Scientist: The target is a CBS domain-containing protein from Haloquadratum walsbyi, possibly just one domain of it.

Target sequence, whose residues carry no prefix: MSTPATYRDSTQLCLPCETVAEFRESLNEQFVITVVTGDDDCCIIGSPVEIESVTRFLVRRGVLTQ

Starting antibody Fv, with heavy (H:) and light (L:) chains each numbered sequentially: VH: DVQLKQSGSSLVQPSQSLSVTCTVSGFSGPHYYDHWVRQSPGKGLEWLGVILLGGNHNYNAAFISRLSITKDNSKSQVFFKMNSLQARDTAIYYCARKDIDTDEPTAMEYWGQGTSVTVSS VL: DIQVTQTPSSLSASLGGKVTITCKTSQDVSNYLAWYQHKPGKGPRLLIHYASNLQPGIPSRFSGSGSGRDYSFSISNLEPEDIATYYCLQYYGPLTFGGGTKLEIK

Predicted complex (target, then binder):
Amino acid sequence: MSTPATYRDSTQLCLPCETVAEFRESLNEQFVITVVTGDDDCCIIGSPVEIESVTRFLVRRGVLTQ
Amino acid sequence: DVQLKQSGSSLVQPSQSLSVTCTVSGFSGPHYYDHWVRQSPGKGLEWLGVILLGGNHNYNAAFISRLSITKDNSKSQVFFKMNSLQARDTAIYYCARKDIDTDEPTAMEYWGQGTSVTVSS
Amino acid sequence: DIQVTQTPSSLSASLGGKVTITCKTSQDVSNYLAWYQHKPGKGPRLLIHYASNLQPGIPSRFSGSGSGRDYSFSISNLEPEDIATYYCLQYYGPLTFGGGTKLEIK
């Protein structure tokens, strides 16, 4: 499991790695984020504003739920 | 008419834990963040953390070791827990909701009534 | 961590007058700055988001402006109901509030 403490002052959104991989190219093109691979999950890391925008992107594509 | 109703005031002994429940009604949006904020006597508002979608969260670094925010979507409830309280943690604690189905990121639109927490000396 | 410096800390003004409150951030927050009104016994009330966008139902005598690191909030035609403490909030990074401005009307 990744350690959020390494990315101080940022927000993370963790999803199954296969879900993140499906959108990785689009995410890197549209948002200022870093993807960190953990044991079970891949975490998308960025500012709170960027992560909110990423969340909206993923929700609209049906891969993230409340 | 959106209402965030918080559990009532509490008196807490030093080193004990605080638990506050926020129950939301009247909110129609499918996607939202729930934040927690406190106001200390003589001190302003202080952000504590947020629970995001998919079981994710972001906590203020000063509180990360003793803070837990969880939820039960089926009951429209958000749970705040903070451990190891001291006198400096005496404050009014608020839950607040922000709708994320907006054209641009916004701040928290809907707030609870506040829960007054006193930590005895 | 983004520091927010809000000035002044307190303010006294006359009915019908105008007041201006400022917030400076330690780095560019790209207009992700909000203004709140807070009265005792109630939760904070969001007035303005994205530096200048008035929330639904907020009177137009409230206004916000600014960009980058420098933001301003004004209330014109002051009314007795405007007695409150006002806070800015930056929400570009981990959320930080300004120190607050206590407004009194003489």

Colleague: All structures and binding outcomes here are computed predictions, not measurements.

Scientist: Can you tell me whether H:Y32R + H:N56R + H:E104R + L:Y92N improves affinity?

Colleague: No, predicted affinity drops sharply. In the baseline, H:Y32 holds Q66, H:N56 meets L13 and the C14 backbone, H:E104 grazes R56, and L:Y92 covers V49. The variant has no reliable pose. An arginine near R56 might be repelled, but no edit is isolated.

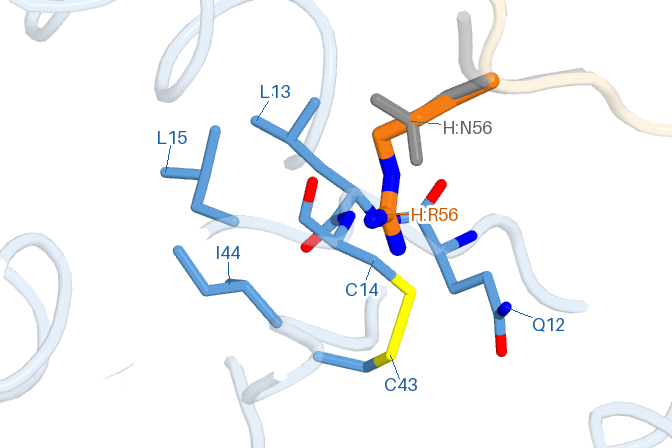
H:N56R overlaid on the baseline pose near L13 and C14, with the old side chain gray, the new one orange and target residues blue. Each close-up shows one of several predicted models, with close polar atoms joined by dashes; the text goes by what most predictions agree on, which may be fewer bonds.

Scientist: Does H:H31F + H:L52K + H:D101L leave binding unchanged?

Colleague: No, predicted binding goes far down. H:F31 in CDR-H1 extends its reach from V59 to T65 and Q66, and H:L101 in CDR-H3 finds V59 and the R60 backbone. In CDR-H2, however, H:K52 settles against Y7, H:N56 loses L13 and C14, and H:L53 loses T65. Disturbing that loop may outweigh the gains.

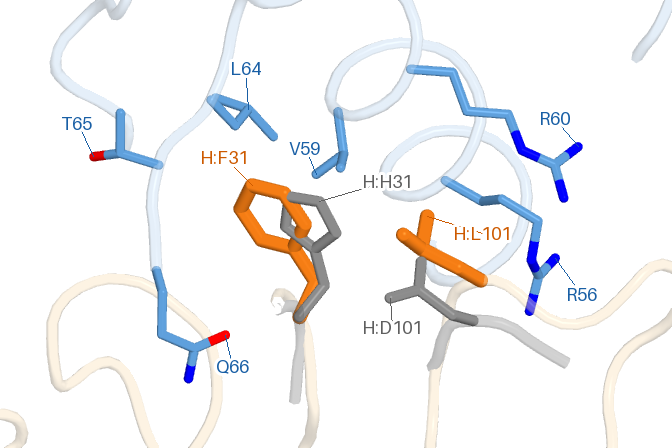
H:H31F and H:D101L with V59, R60, T65 and Q66.

Scientist: Does the H:I100L + L:Y32I variant hold on more tightly?

Colleague: Seemingly not; its predicted grip loosens. H:L100 keeps E52 and R56, and L:I32 in CDR-L1 keeps V49. Nearby, H:T102 loses its hydrogen bond to R56 and H:P105 leaves E52, so the new shapes may unsettle CDR-H3.

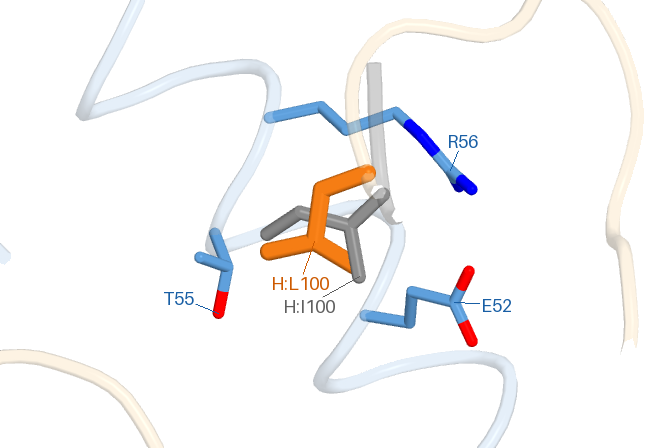
H:I100L with E52, T55 and R56.

Scientist: Explain briefly how H:P30F + H:Y33W + H:L53Y + L:P94R changes binding.

Colleague: It severely erodes predicted binding, leaving no dependable pose. In the baseline, H:P30 skims Q66, H:Y33 engages E52 and T55, H:L53 nestles between T55 and L64 to Q66, and L:P94 meets D9 and P48. Every replacement is larger, so crowding is plausible.

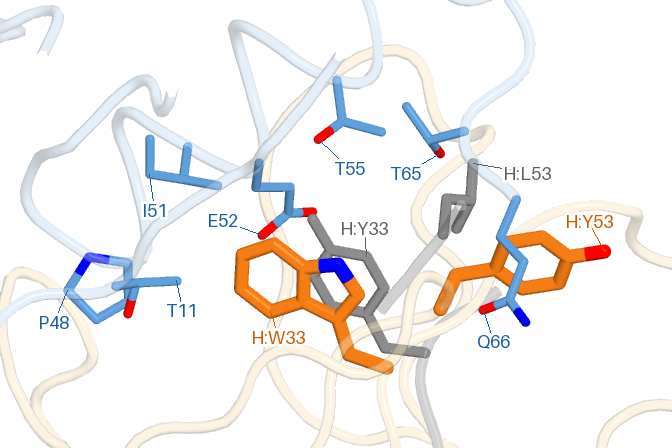
H:L53Y and H:Y33W with E52, T55, T65 and Q66.

Scientist: Does H:P30E + H:G54Q hold the target as well as before?

Colleague: Yes, and the prediction is even better, so this becomes the baseline. Glutamine gives CDR-H2 a side chain where glycine had none, lying against L15 and L64 and hydrogen bonding to T65 and its backbone. H:K98 adds packing on E52, while H:L53 leaves T55. Since H:E30 still only skims Q66, glutamine is the likelier contributor.

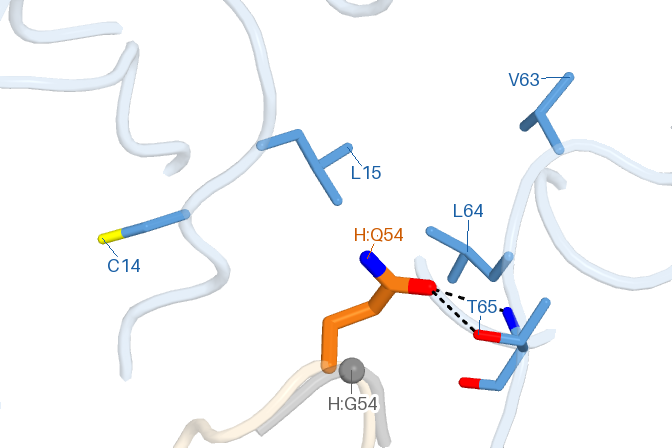
H:G54Q with L15, L64 and T65.

Scientist: Can you tell me whether H:Y32F + L:Y32W improves affinity?

Colleague: No, predicted affinity drops. The new rings keep their respective partners, Q66 and V49, but H:K98 loses its packing on E52 and H:P105 leaves V49. The direct contacts don't explain the decline.

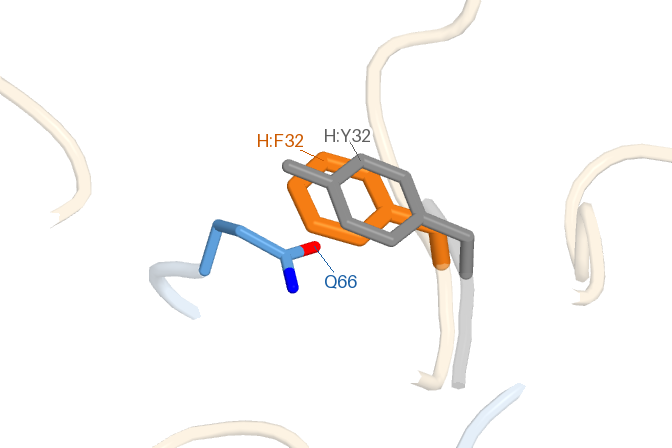
H:Y32F beside Q66.

Scientist: Does H:P105L + L:Y91W leave binding unchanged?

Colleague: No, predicted binding falls steeply, and no pose is trustworthy. In the baseline, H:P105 in CDR-H3 rests on V49 and E52, while L:Y91 in CDR-L3 brushes V49. Enlarging both could overfill that space.

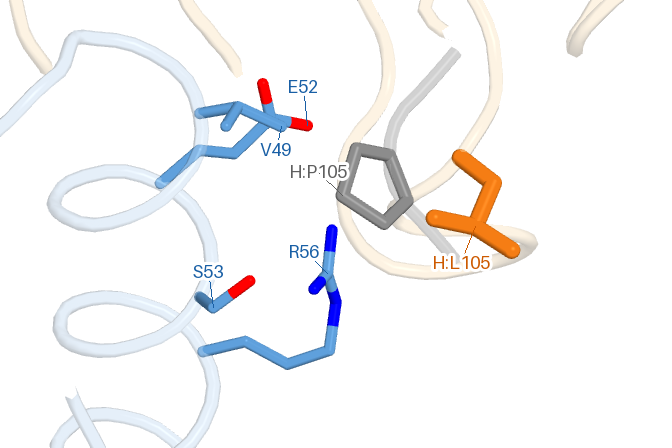
H:P105L overlaid on the baseline pose near V49 and E52.

Scientist: Does the H:Y32H + H:L53N variant hold on more tightly?

Colleague: Seemingly not; its predicted grip loosens greatly, with no convincing pose. H:Y32 and H:L53 both lie against the target's terminal Q66, and the leucine also covers L64. Smaller, more polar replacements probably cover that tail poorly.

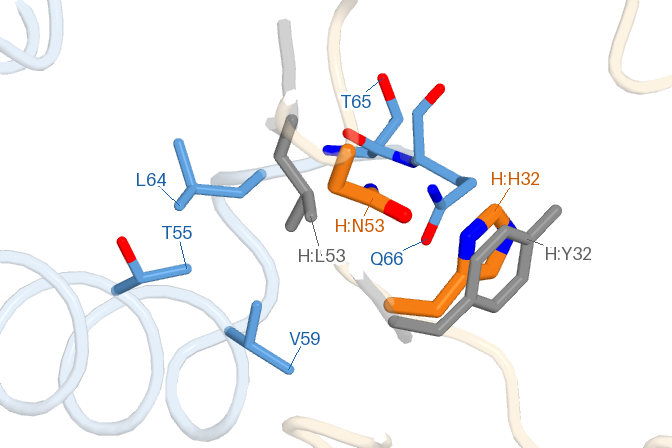
H:L53N and H:Y32H overlaid on the baseline pose near L64, T65 and Q66.

Scientist: How, does H:H31N + H:Y33F + H:N58A + H:P105Y change binding?

Colleague: It leaves predicted binding about as is, and the baseline stays. H:N31 keeps V59, and H:F33, lacking a hydroxyl, trades its T55 hydrogen bond for packing. H:A58 gives up the T11 hydrogen bond, H:Y105 has no lasting contact, and framework H:K71 releases Q66. Those contacts may be dispensable, or offset as H:L53 regains T55.

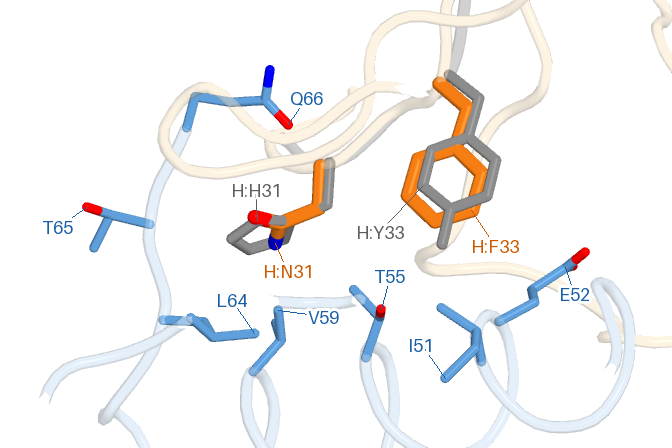
H:Y33F and H:H31N with E52, T55 and V59.

Scientist: Does H:L52H + H:D101Q + H:T102E + H:P105E still hold the target as well?

Colleague: No, it is predicted to hold far less well, without a reliable pose. H:L52 and H:D101 make only glancing baseline contacts, but H:T102 bonds to R56 and H:P105 rests on V49 and E52. A glutamate beside E52 could be repelled, though any of the edits may contribute.

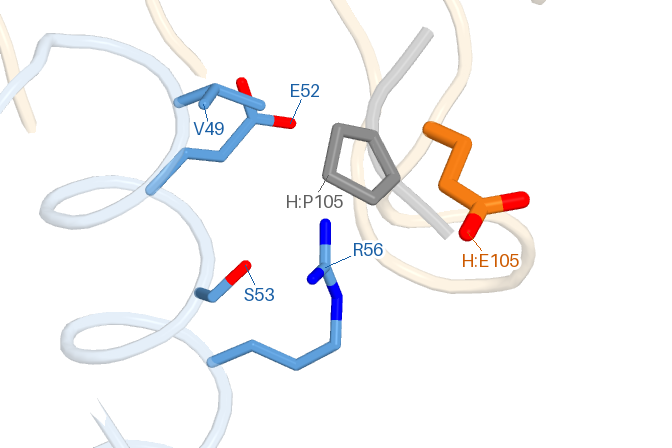
H:P105E overlaid on the baseline pose near V49, E52 and R56.

Scientist: Can you tell me whether H:H31Y + H:Y33W + H:Q54G + H:N58H improves affinity?

Colleague: No, predicted affinity drops. H:Y31 keeps V59, H:W33 swaps the T55 hydrogen bond for packing on I51, and H:H58 adds R8 and S10 to its T11 contact. Glycine forfeits the glutamine's packing and T65 hydrogen bonds, which plausibly costs more than the rings supply.

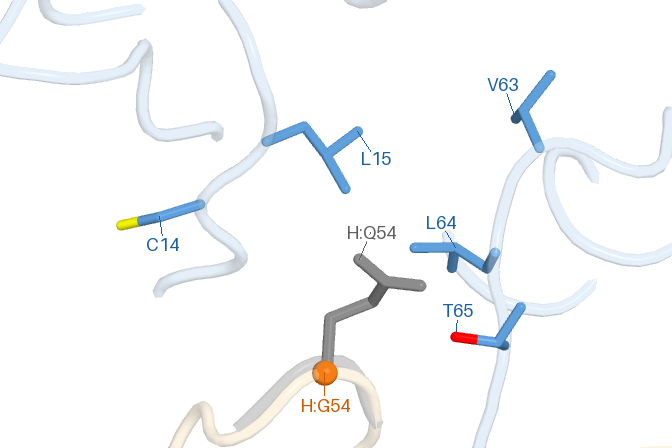
H:Q54G with L15, L64 and T65.

Scientist: Does H:Q54I + H:N56W leave binding unchanged?

Colleague: No, predicted binding goes far down. H:I54 still touches L64 and T65, and H:W56 touches L13, but the hydrogen bonds to T65 and C14 vanish. So do those from H:N58 to T11 and H:K71 to Q66. This suggests that CDR-H2 needs its amides to pair with exposed backbone.

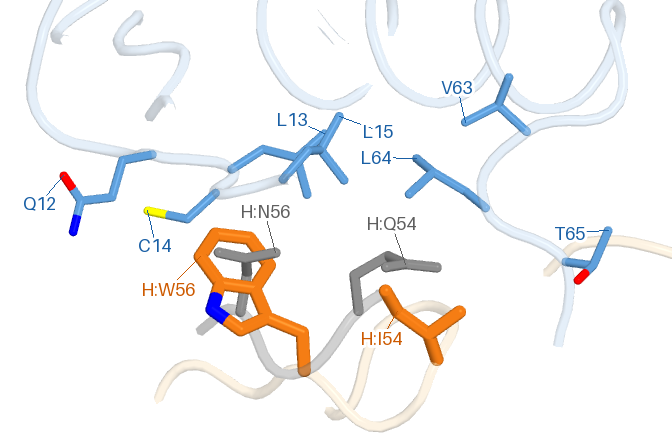
H:Q54I and H:N56W with L13, C14, L64 and T65.

Scientist: Does the H:E30A + H:E104D + L:Y32V + L:Y92F variant hold on more tightly?

Colleague: Seemingly not; its predicted grip is far looser, and its pose is uncertain. The baseline glutamates only graze Q66 and R56, whereas both light-chain tyrosines cover V49. Shrinking one and removing the other's hydroxyl may weaken that cover.

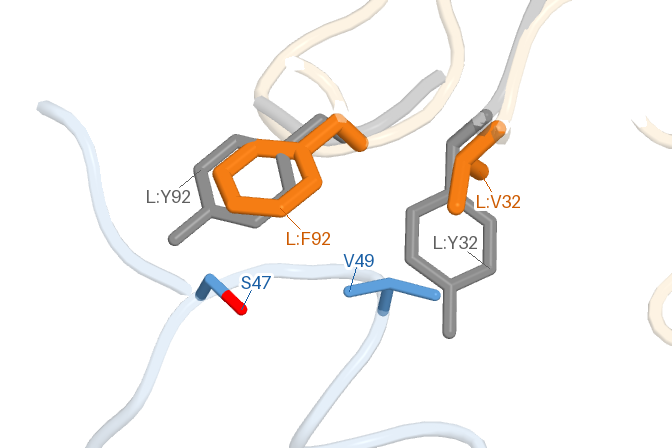
L:Y92F and L:Y32V overlaid on the baseline pose near S47 and V49.

Scientist: Explain briefly how H:H31F + H:D101L + L:L95P changes binding.

Colleague: It boosts predicted binding and becomes the baseline. H:F31 again spans V59, T65 and Q66, and H:L101 puts a hydrophobic side chain on V59, which aspartate hardly reached. L:P95 in CDR-L3 has no steady contact. H:L53 regains T55, while packing on L15 and by H:K98 on E52 is lost. Burying V59 probably helps, but the same heavy-chain pair fared badly alongside H:L52K on the starting design, so context matters.

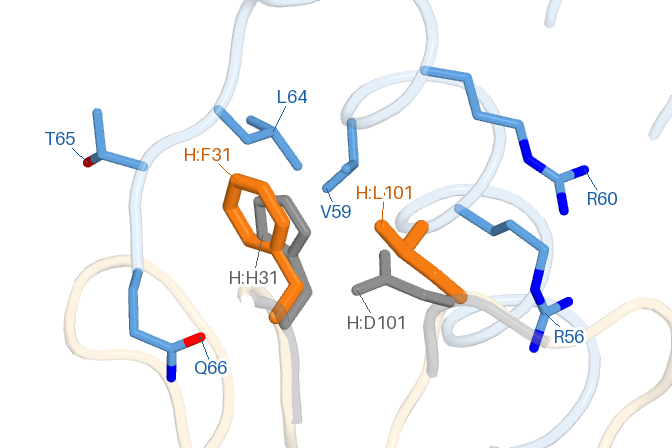
H:H31F and H:D101L with V59, R60, T65 and Q66.

Scientist: Does H:L52K + H:G55D + H:N58H + H:P105L hold the target as well as before?

Colleague: Yes, and even better in the prediction, making it the baseline. The pose shifts. Where leucine only brushed T11 and Q12, H:K52 forms a salt bridge with E52, and H:Y33 moves its hydrogen bond from T55 to E52. H:H58 rests on D9, leaving T11, and H:Q54 now bonds to the T3 and A5 backbone. H:D55 and H:L105 make no steady contact. The earlier H:L52K variant lacked this salt bridge, so lysine's value may depend on the pose.

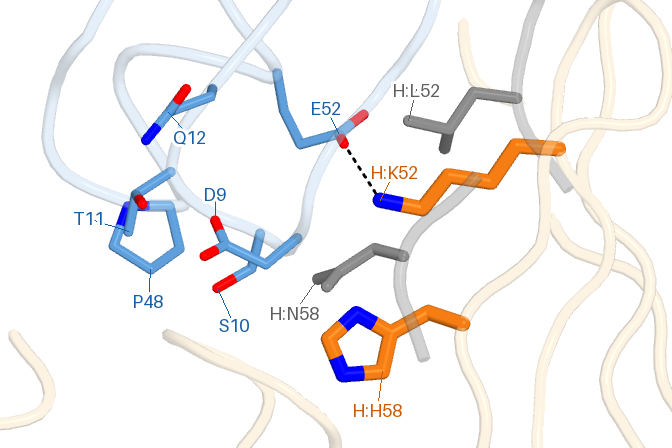
H:N58H and H:L52K with D9, T11 and E52.

Scientist: Can you tell me whether H:K52T + H:K98P + H:L101F + L:P94G improves affinity?

Colleague: No, predicted affinity drops sharply, with no credible pose. Threonine cannot form a salt bridge with E52, and phenylalanine may not fit leucine's place among R56, V59 and R60. Removing H:K98 could ease repulsion from R56, but proline there, or glycine replacing L:P94 beside S10, may distort a loop.

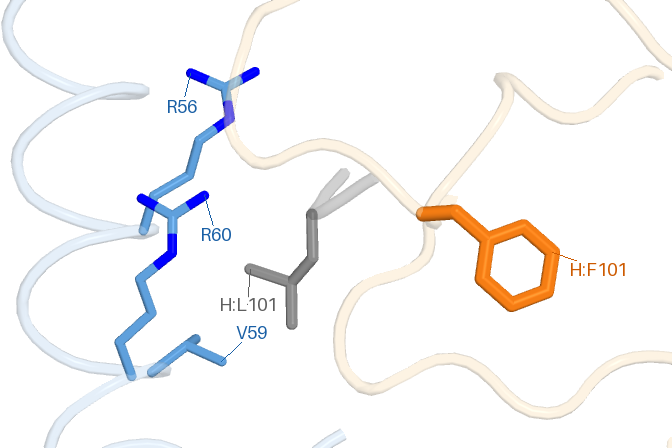
H:L101F overlaid on the baseline pose near R56, V59 and R60.

Scientist: Does H:Y32F + H:E104P leave binding unchanged?

Colleague: No, predicted binding goes far down, and the pose moves. In the baseline, H:E104 bonds to R56 through its backbone and forms a salt bridge with R60. Proline, with neither charge nor a backbone NH, ends up against T34. H:F32 loses Q66, and both H:Y33 and H:K52 lose E52.

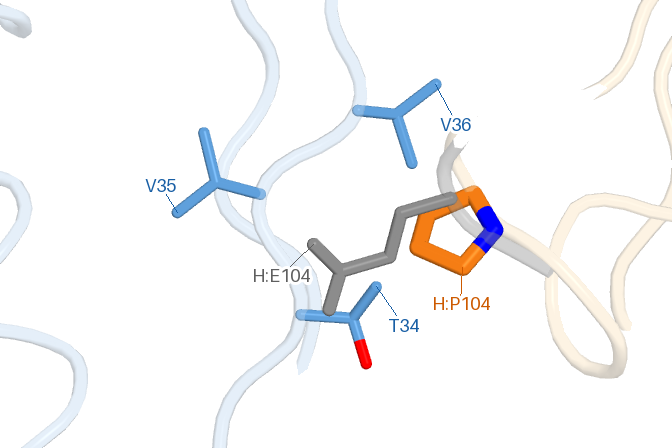
H:E104P with T34, V35 and V36, the old binder overlaid on the new pose.

Scientist: Which design is best overall?

Colleague: The one carrying H:P30E + H:H31F + H:L52K + H:G54Q + H:G55D + H:N58H + H:D101L + H:P105L + L:L95P. It is predicted to bind far better than the start, with a confidently modelled interface.

Final sequence: VH: DVQLKQSGSSLVQPSQSLSVTCTVSGFSGEFYYDHWVRQSPGKGLEWLGVIKLQDNHHYNAAFISRLSITKDNSKSQVFFKMNSLQARDTAIYYCARKDILTDELTAMEYWGQGTSVTVSS VL: DIQVTQTPSSLSASLGGKVTITCKTSQDVSNYLAWYQHKPGKGPRLLIHYASNLQPGIPSRFSGSGSGRDYSFSISNLEPEDIATYYCLQYYGPPTFGGGTKLEIK

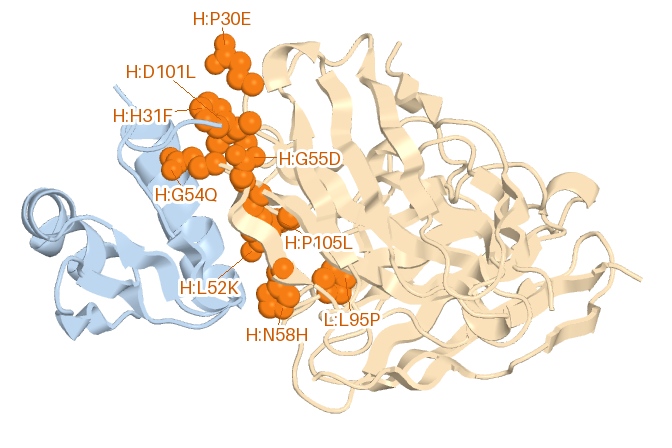
The whole final complex, with the target pale blue, the binder pale orange and side chains that differ from the start as orange spheres.

Scientist: What does this target want from a binder?

Colleague: Along its helix, the predictions favor matched charges and hydrophobic cover: H:K52 and H:Y33 at E52, H:E104 at R56 and R60, H:F31 and H:L101 over V59, and L:Y32 and L:Y92 over V49. At the tail, they favor H:Y32 and H:L53 against Q66. Near the N-terminus, they favor amides at H:Q54 and H:N56, bonding to the backbone of T3, A5 and Y7.

They argue against replacing those amides with hydrophobic groups, altering H:Y32, H:L53 or L:Y32, or enlarging several neighboring side chains at once. Every variant combines edits, so these preferences remain inferences, and an edit that fares badly in one setting can belong to a better design in another.